Nanobody substitutions against an Acidobacteriota ester cyclase

The surface this nanobody covers is a mostly helical patch near the N-terminus of an ester cyclase from an Acidobacteriota bacterium, together with a loop and its flanking strand residues from much later in the chain. All structures and binding effects here are computed, and none has been tested experimentally.

Target sequence: MTRELIIQGLAEHQAGFLARSPEALTATHAPNGTFESPAHGLVTGRPAILEVYQYWYKAFPDFSLHWGSAVIEAPRAAVFWKFEGTTTGPFFGEVRPGTPIRMSGAAEYTFGDEGILSVRHIFDFSAVLVSAGVLKIKPA

Starting nanobody: EVQLVESGGGLVQPGRSLTLSCAASGFTVSYYHAGWYRQAPGKQRELVAAILADVTKYADSVKGRFTISRDNAKNSIYLQMNSLRPEDTALYYCAARRPFSTVFYWGQGTQVTVSS

This is the structural model for those sequences.
């Protein structure tokens, strides 16, 4: 797995976000690949990964996720992404509909011959739940 | 084994339409970067159209005239070629690769000839 292939393949994955396509995103994952995040824990395999992307696009049909250049040390890469979306459907609870959500996070990727072998997203999940109206910060 | 089998080529007049088909076996085509390439005599092979799941890409010279599509039940991709021009004359190849790979699987090609 070369740096050039990783750059090209991350662009293909990002095209799935630009198209807002759970299916295109899932196709870049390896058949038995893993997806990990604070929101879903660890999930394995394309069917489970597809459900993760579908859940997010159902909750935020307009969401975008984008990053600049990746930090690459083949066969691994890290991206520092920005998320923007509007609450529309349930998101780990009842949301206040029509609420703009912005957050930053990171994703660590490992690549192999069959695609993305693993991705681990890191972001402040509690903060997004507070912003969406799902969680409340307790008064002091 | 991985196989790609093209069909639908032929001789057509300028301005007419033609549909190319490519049946894939040995892999699930929707998880691959699949597409059509063409090579005219004395020229390099060039991308015509590609598809990954529902995301498509086209060469500038065919945008608005050609449409790539996929049928998951038949594990096949298609190229609808409208408003054909003499410069579209080429051997058309179906091709596929995994994301994050330079290893292509190729069909044998199907000839498209556009002339009066």
């Amino acid at each position: 797995m070369t740096r050039e292939l990783i750059i090209q393949g991350l662009a293909e994955h990002q095209a799935g976000f630009l198209a807002r396509s759970p299916e295109a995103l899932t196709a870049t994952h390896a058949p038995n690949g893993t997806f990990e995040s604070p929101a879903h824990g660890l999930v394995t395999g394309r069917p489970a990964i597809l459900e993760v992307y579908q859940y997010w696009y159902k909750a935020f049909p307009d969401f975008s996720l984008h990053w600049g250049s990746a930090v690459i040390e083949a066969p691994r890469a890290a991206v520092f992404w920005k998320f923007e979306g509007t609450t529309t459907g349930p998101f780990f609870g009842e949301v206040r509909p029509g609420t703009p959500i912005r957050m930053s996070g990171a994703a660590e990727y490992t690549f192999g011959d069959e695609g993305i072998l693993s991705v681990r997203h890191i972001f402040d999940f509690s903060a997004v739940l507070v912003s969406a109206g799902v969680l409340k910060i307790k008064p002091a | 084994e991985v196989q790609l089998v093209e069909s639908g080529g032929g001789l057509v007049q300028p301005g007419r339409s033609l549909t190319l088909s490519c049946a894939a076996s040995g892999f699930t085509v929707s998880y691959y970067h699949a597409g059509w390439y063409r090579q005219a005599p004395g020229k390099q092979r060039e991308l015509v159209a590609a598809i990954l799941a529902d995301v498509t890409k086209y060469a500038d010279s065919v945008k608005g005239r050609f449409t790539i599509s996929r049928d998951n039940a038949k594990n096949s991709i298609y190229l609808q070629m409208n408003s054909l021009r003499p410069e579209d004359t080429a051997l058309y190849y179906c091709a596929a690769r995994r994301p994050f790979s330079t290893v292509f699987y190729w069909g044998q090609g199907t000839q498209v000839t556009v002339s009066s």

Numbering runs sequentially along each chain, without an antibody numbering scheme. In the starting model, the binder's CDR1 rests Tyr31 against target Ala27 and Arg46, and His33 against target Glu12. CDR2 covers target Ser21, Glu23, Ala24 and Ala27, while CDR3 reaches across the first helix to the region around target Phe111. Each step is compared with the parent, meaning the best design so far, and a variant replaces the parent only if it is predicted to bind better.

1. The model here carries T28D+S30N, which appears to enhance binding. Both positions lie in CDR1, at the edge of the interface. Binder residue 28 makes no lasting target contact as Thr or Asp, and residue 30 only grazes target Ala27 as Ser or Asn. The contacts at these positions do not explain the gain, and neither substitution can be credited alone. Both are carried forward.

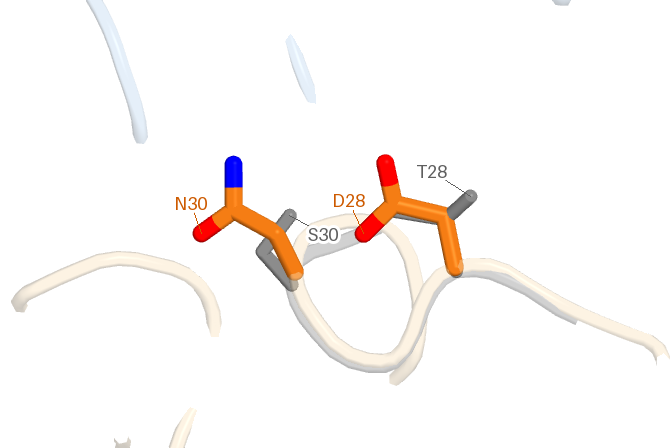
T28D+S30N, with old side chains in gray and new ones in orange; target residues are blue in close-ups, but none is near enough to be drawn here. These views use one predicted model apiece and draw its polar contacts as dashes; the description keeps to bonds found in a majority of the models.

2. Following Y31Q+L52F, the binder is predicted to bind less tightly. In CDR1, Gln31 keeps the tyrosine's contact with target Ala27 but loses Arg46. In CDR2, Leu52 lies against target Ala27, whereas Phe52 meets Glu12, Ala24 and Thr28. Other contacts shift too: binder Ala53 leaves target Glu23 and Ala24 and joins binder Val55 against target Ala15. Target Glu12 loses its hydrogen bond to binder His33 and gains one to the backbone of binder Phe100. This suggests a binder reseated in a less favorable position, and the parent stays.

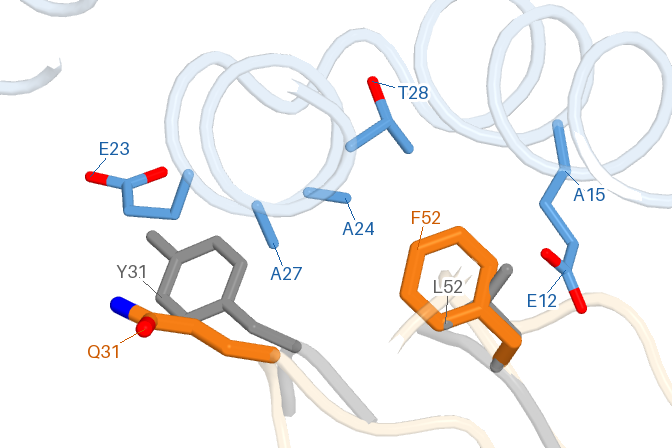
Y31Q+L52F, with the old binder laid onto the new pose, beside target Glu12, Ala15, Glu23, Ala24, Ala27 and Thr28.

3. F104T leaves the binder's predicted affinity about where it was. Neither the ring nor the smaller, polar threonine at this CDR3 position stays in contact with the target, which probably explains why such a different side chain matters so little. The parent keeps Phe104.

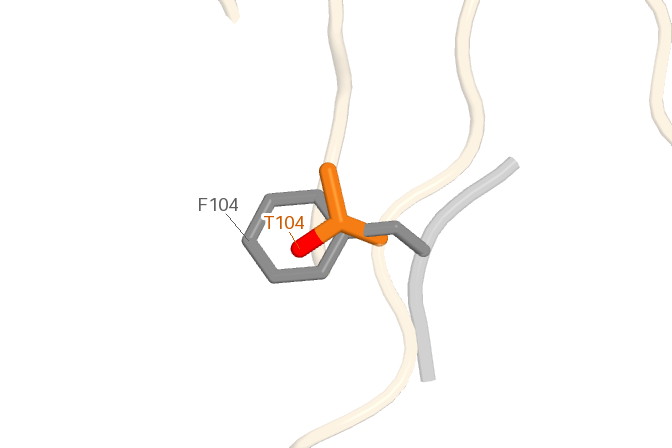
F104T, with no target residue close enough to be drawn.

4. Built from the parent, the F100H variant is predicted to be by far the weaker binder. Phe100 in CDR3 nestles among target Met1, Ile6, Gly9, Phe111, Gly115 and Ile116, a nonpolar site where the glycines may leave room for a ring. The histidine variant cannot be placed reliably, so its contacts are unknown. A smaller, more polar ring is plausibly a poor fit here, since burying it costs hydrogen bonds to water. Phe100 stays.

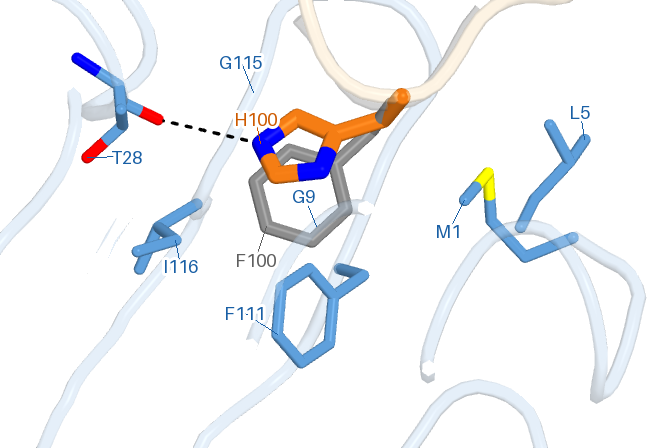
F100H among target Met1, Leu5, Gly9, Thr28, Phe111, Gly115 and Ile116.

5. What is modeled in this case is T102N, and it appears to strengthen binding. This CDR3 residue lies against target Leu5, in the first helix, both before and after. Asparagine replaces a beta-branched side chain with an amide and might suit the loop's shape better, but the unchanged contact offers no explanation. The parent now carries T28D+S30N+T102N.

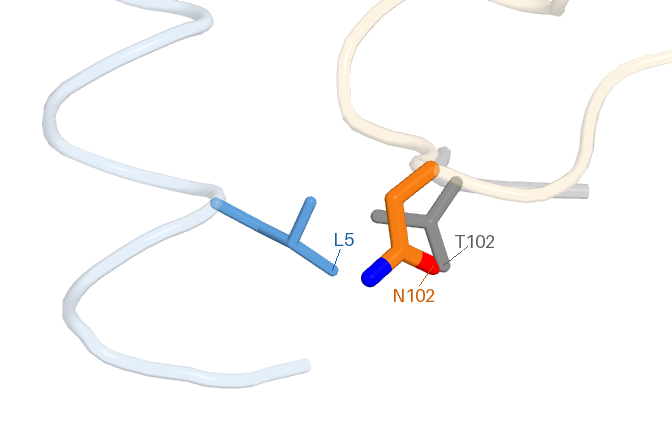
T102N beside target Leu5.

6. With L52F+D54S, the binder is expected to bind much less tightly. Phe52 keeps the leucine's contact with target Ala27 and adds target Thr28. Ser54 preserves the aspartate's hydrogen bond to target Ser21 while removing a negative charge near Glu23. However, binder Val55 loses its contact with target Ala24. The larger ring may disturb how CDR2 lies along the helix, though this pair cannot separate the two effects. Neither substitution is kept.

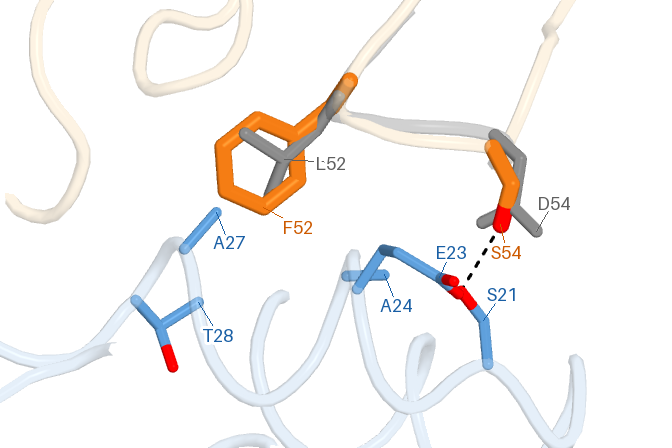
L52F+D54S with target Ser21, Glu23, Ala24, Ala27 and Thr28.

7. A53N+S101G renders the binder far weaker in the prediction. In the parent, the methyl of Ala53 fits against target Glu23 and Ala24, while Ser101 in CDR3 only brushes target Leu5 and Gln8. The variant has no dependable binding geometry and is dropped. Asparagine could crowd the helix, or glycine could loosen the loop next to binder Phe100.

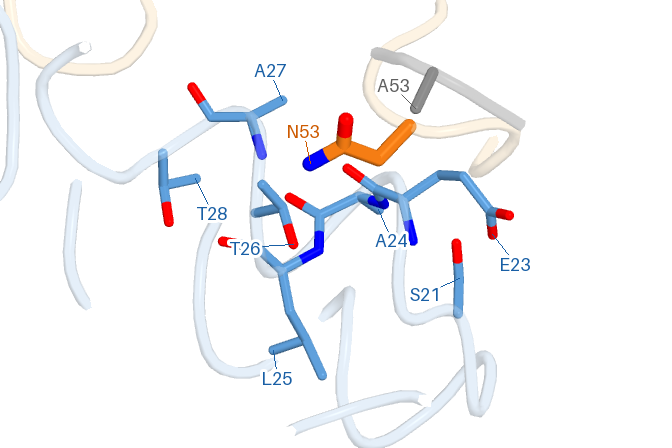
A53N, with the variant laid onto the parent's pose, near target Ser21 and Glu23 through Thr28.

8. The D54R+S101K variant is computed to be a much weaker binder than the parent. It puts long, positive side chains in place of Asp54, which hydrogen bonds to target Ser21, and the lightly engaged Ser101. Arginine looks attractive near target Glu23, but the model finds no convincing placement in which to judge a salt bridge. Bulk or charge at either site could be responsible, and the parent stands.

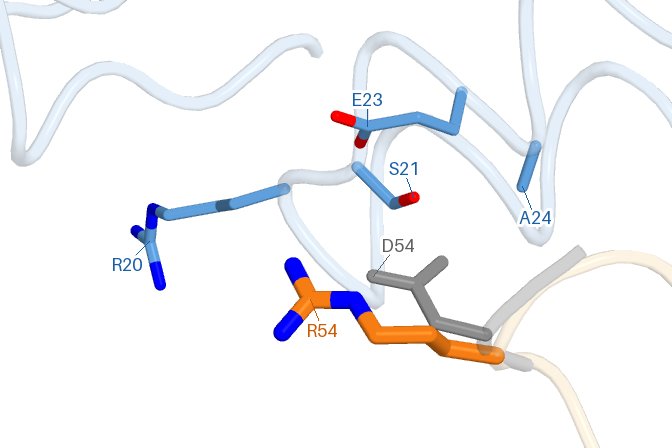
D54R near target Arg20, Ser21, Glu23 and Ala24.

9. When A53Y+R97Y is modeled, it appears to impair binding severely. The parent's Arg97 in CDR3 forms a salt bridge with target Glu12, which neutral tyrosine cannot reproduce. At binder position 53, a large ring replaces a methyl already touching target Glu23 and Ala24. Either change could be costly, but the new contacts are too uncertain to read. Both are discarded.

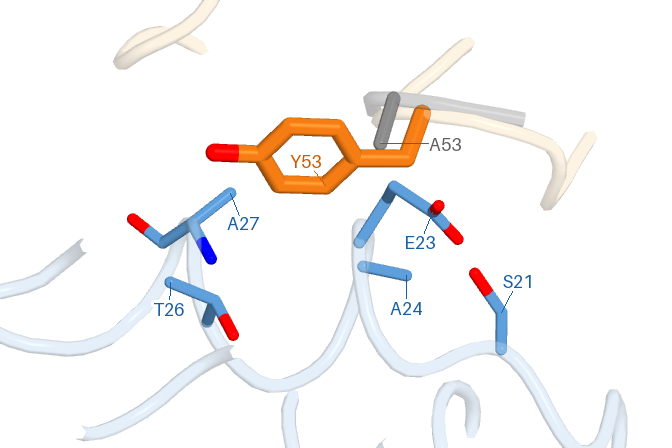
A53Y, with the variant laid onto the parent's pose, beside target Ser21, Glu23, Ala24, Thr26 and Ala27.

10. After L52F+S101L, the binder is predicted to hold the target far less tightly. The pair enlarges the side chain facing target Ala27 and puts a hydrophobic one where serine skims target Leu5 and Gln8. No reliable complex emerges, so poor accommodation of the added bulk is only a possible reason. The parent is unchanged.

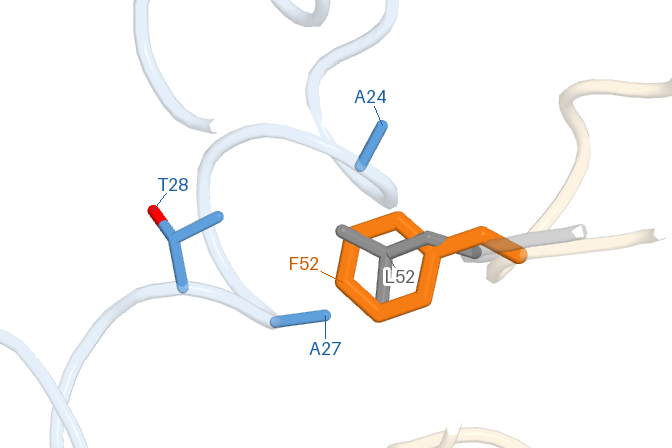
L52F with target Ala24, Ala27 and Thr28.

11. N30G+R97N makes the binder much less potent at binding in the model, and it is not kept. The parent's Asn30 only grazes target Ala27, whereas its Arg97 pairs with target Glu12. Asparagine lacks arginine's charge and reach, so a lost salt bridge would fit both this result and step 9. Still, the variant's placement is unresolved, and glycine in CDR1 may contribute.

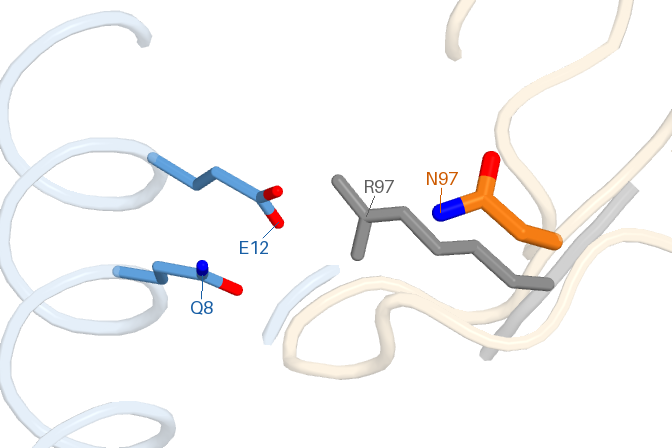
R97N near target Gln8 and Glu12.

12. Made from the same parent, the Y31D+L52I variant is predicted to be much the weaker binder. Asp31 gains a salt bridge with target Arg46 but gives up the tyrosine's contact with Ala27, which Ile52 touches as leucine does. Binder Arg98 also gains a salt bridge, to target Glu114. Exposed charge pairs compete with water and may not repay the loss of aromatic packing, although isoleucine's different branching could also matter. The pair is set aside.

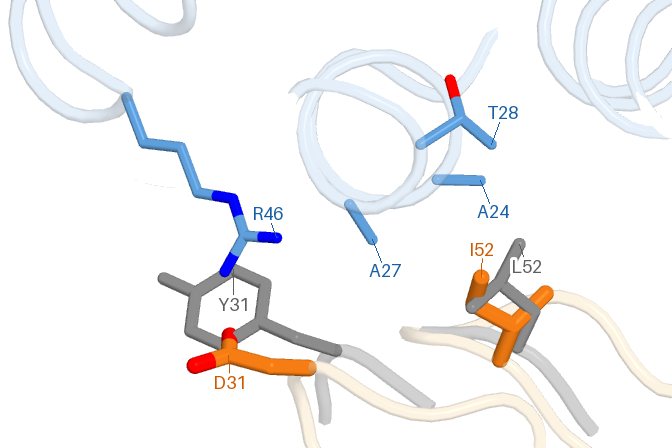
Y31D+L52I with target Ala24, Ala27, Thr28 and Arg46.

13. The substitution modeled here is F100L, and it appears to weaken binding sharply. Leu100 still meets target Gly9, Phe111 and Gly115 but no longer reaches Met1, Ile6 or Ile116. Its CDR3 neighbors also let go, Pro99 from target Thr28 and Asn102 from target Leu5. Together with step 4, this suggests that the site needs phenylalanine's size and shape as well as its nonpolar character. Phe100 is retained.

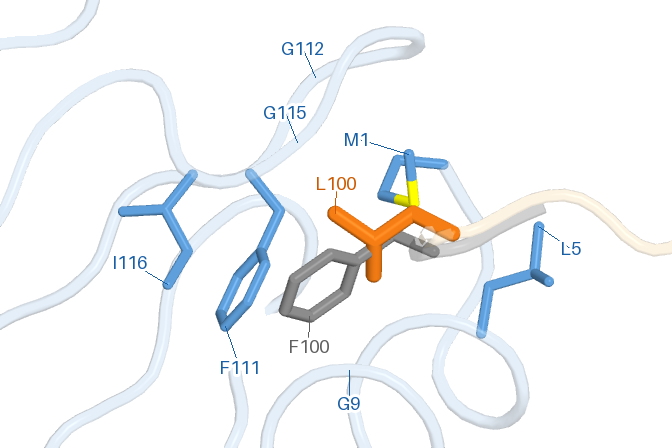
F100L among target Met1, Leu5, Gly9, Phe111, Gly112, Gly115 and Ile116.

14. Following F104T, now on the parent containing Asn102, the binder is expected to bind about as tightly as before. As in step 3, neither side chain engages the target consistently, and the substitution is not adopted.

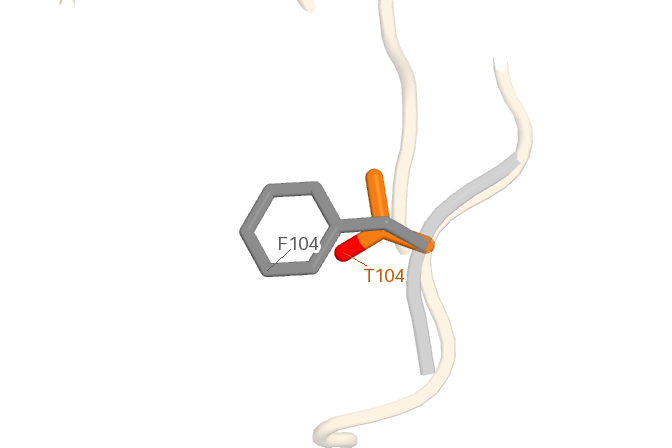
F104T, again with no target residue near enough to be shown.

15. D54S renders the binder weaker in the prediction. Serine keeps the hydrogen bond to target Ser21 and removes the like charge beside Glu23, so the contacts do not account for the loss. The drop is smaller than with L52F+D54S on the same parent, which suggests that Phe52 adds a penalty in that pair. Asp54 stays.

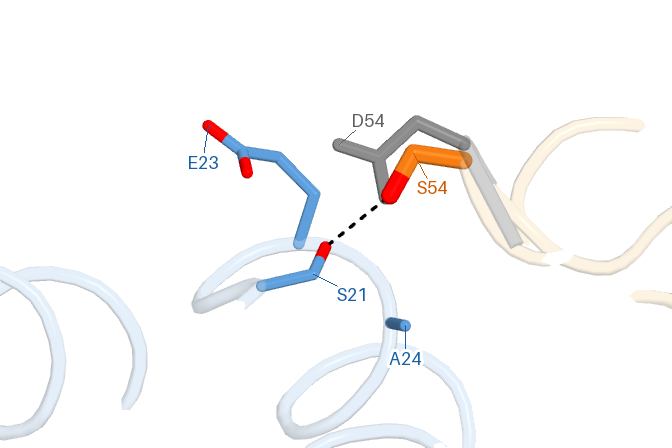
D54S beside target Ser21, Glu23 and Ala24.

The best design overall is the one from step 5, T28D+S30N+T102N. It is predicted to bind far better than the start, with moderate confidence in the modeled interface.

Final nanobody: EVQLVESGGGLVQPGRSLTLSCAASGFDVNYYHAGWYRQAPGKQRELVAAILADVTKYADSVKGRFTISRDNAKNSIYLQMNSLRPEDTALYYCAARRPFSNVFYWGQGTQVTVSS

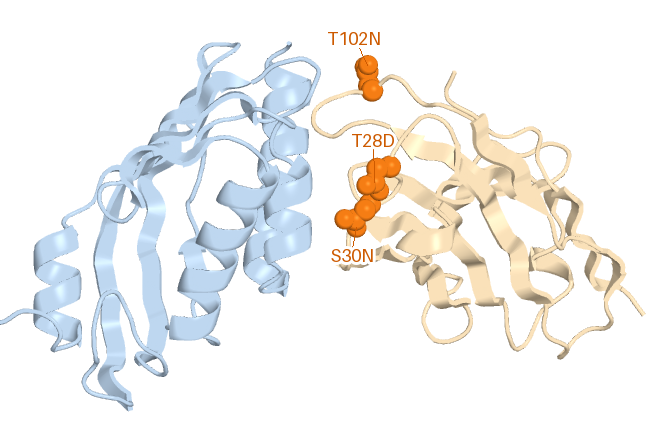
The final complex, with the target in pale blue, the binder in pale orange and the T28D+S30N+T102N side chains as orange spheres.

Against this target, the predictions most clearly favor phenylalanine at binder position 100, filling the nonpolar site around target Ile6, Phe111 and Ile116. Single substitutions also favor Asn over Thr at 102, and Asp over Ser at 54 despite nearby target Glu23. Binder Asp28 and Asn30 are favored as a pair, while position 104 accepts Phe or Thr.

With less certainty, because the evidence comes from paired substitutions, the predictions favor positively charged Arg97 opposite target Glu12, aromatic Tyr31 across target Ala27 and Arg46, and aliphatic Leu52 and small Ala53 along the helix bearing target Ala24. They argue against a smaller or more polar residue at 100, added bulk in CDR2, and giving up established packing for a new charge pair.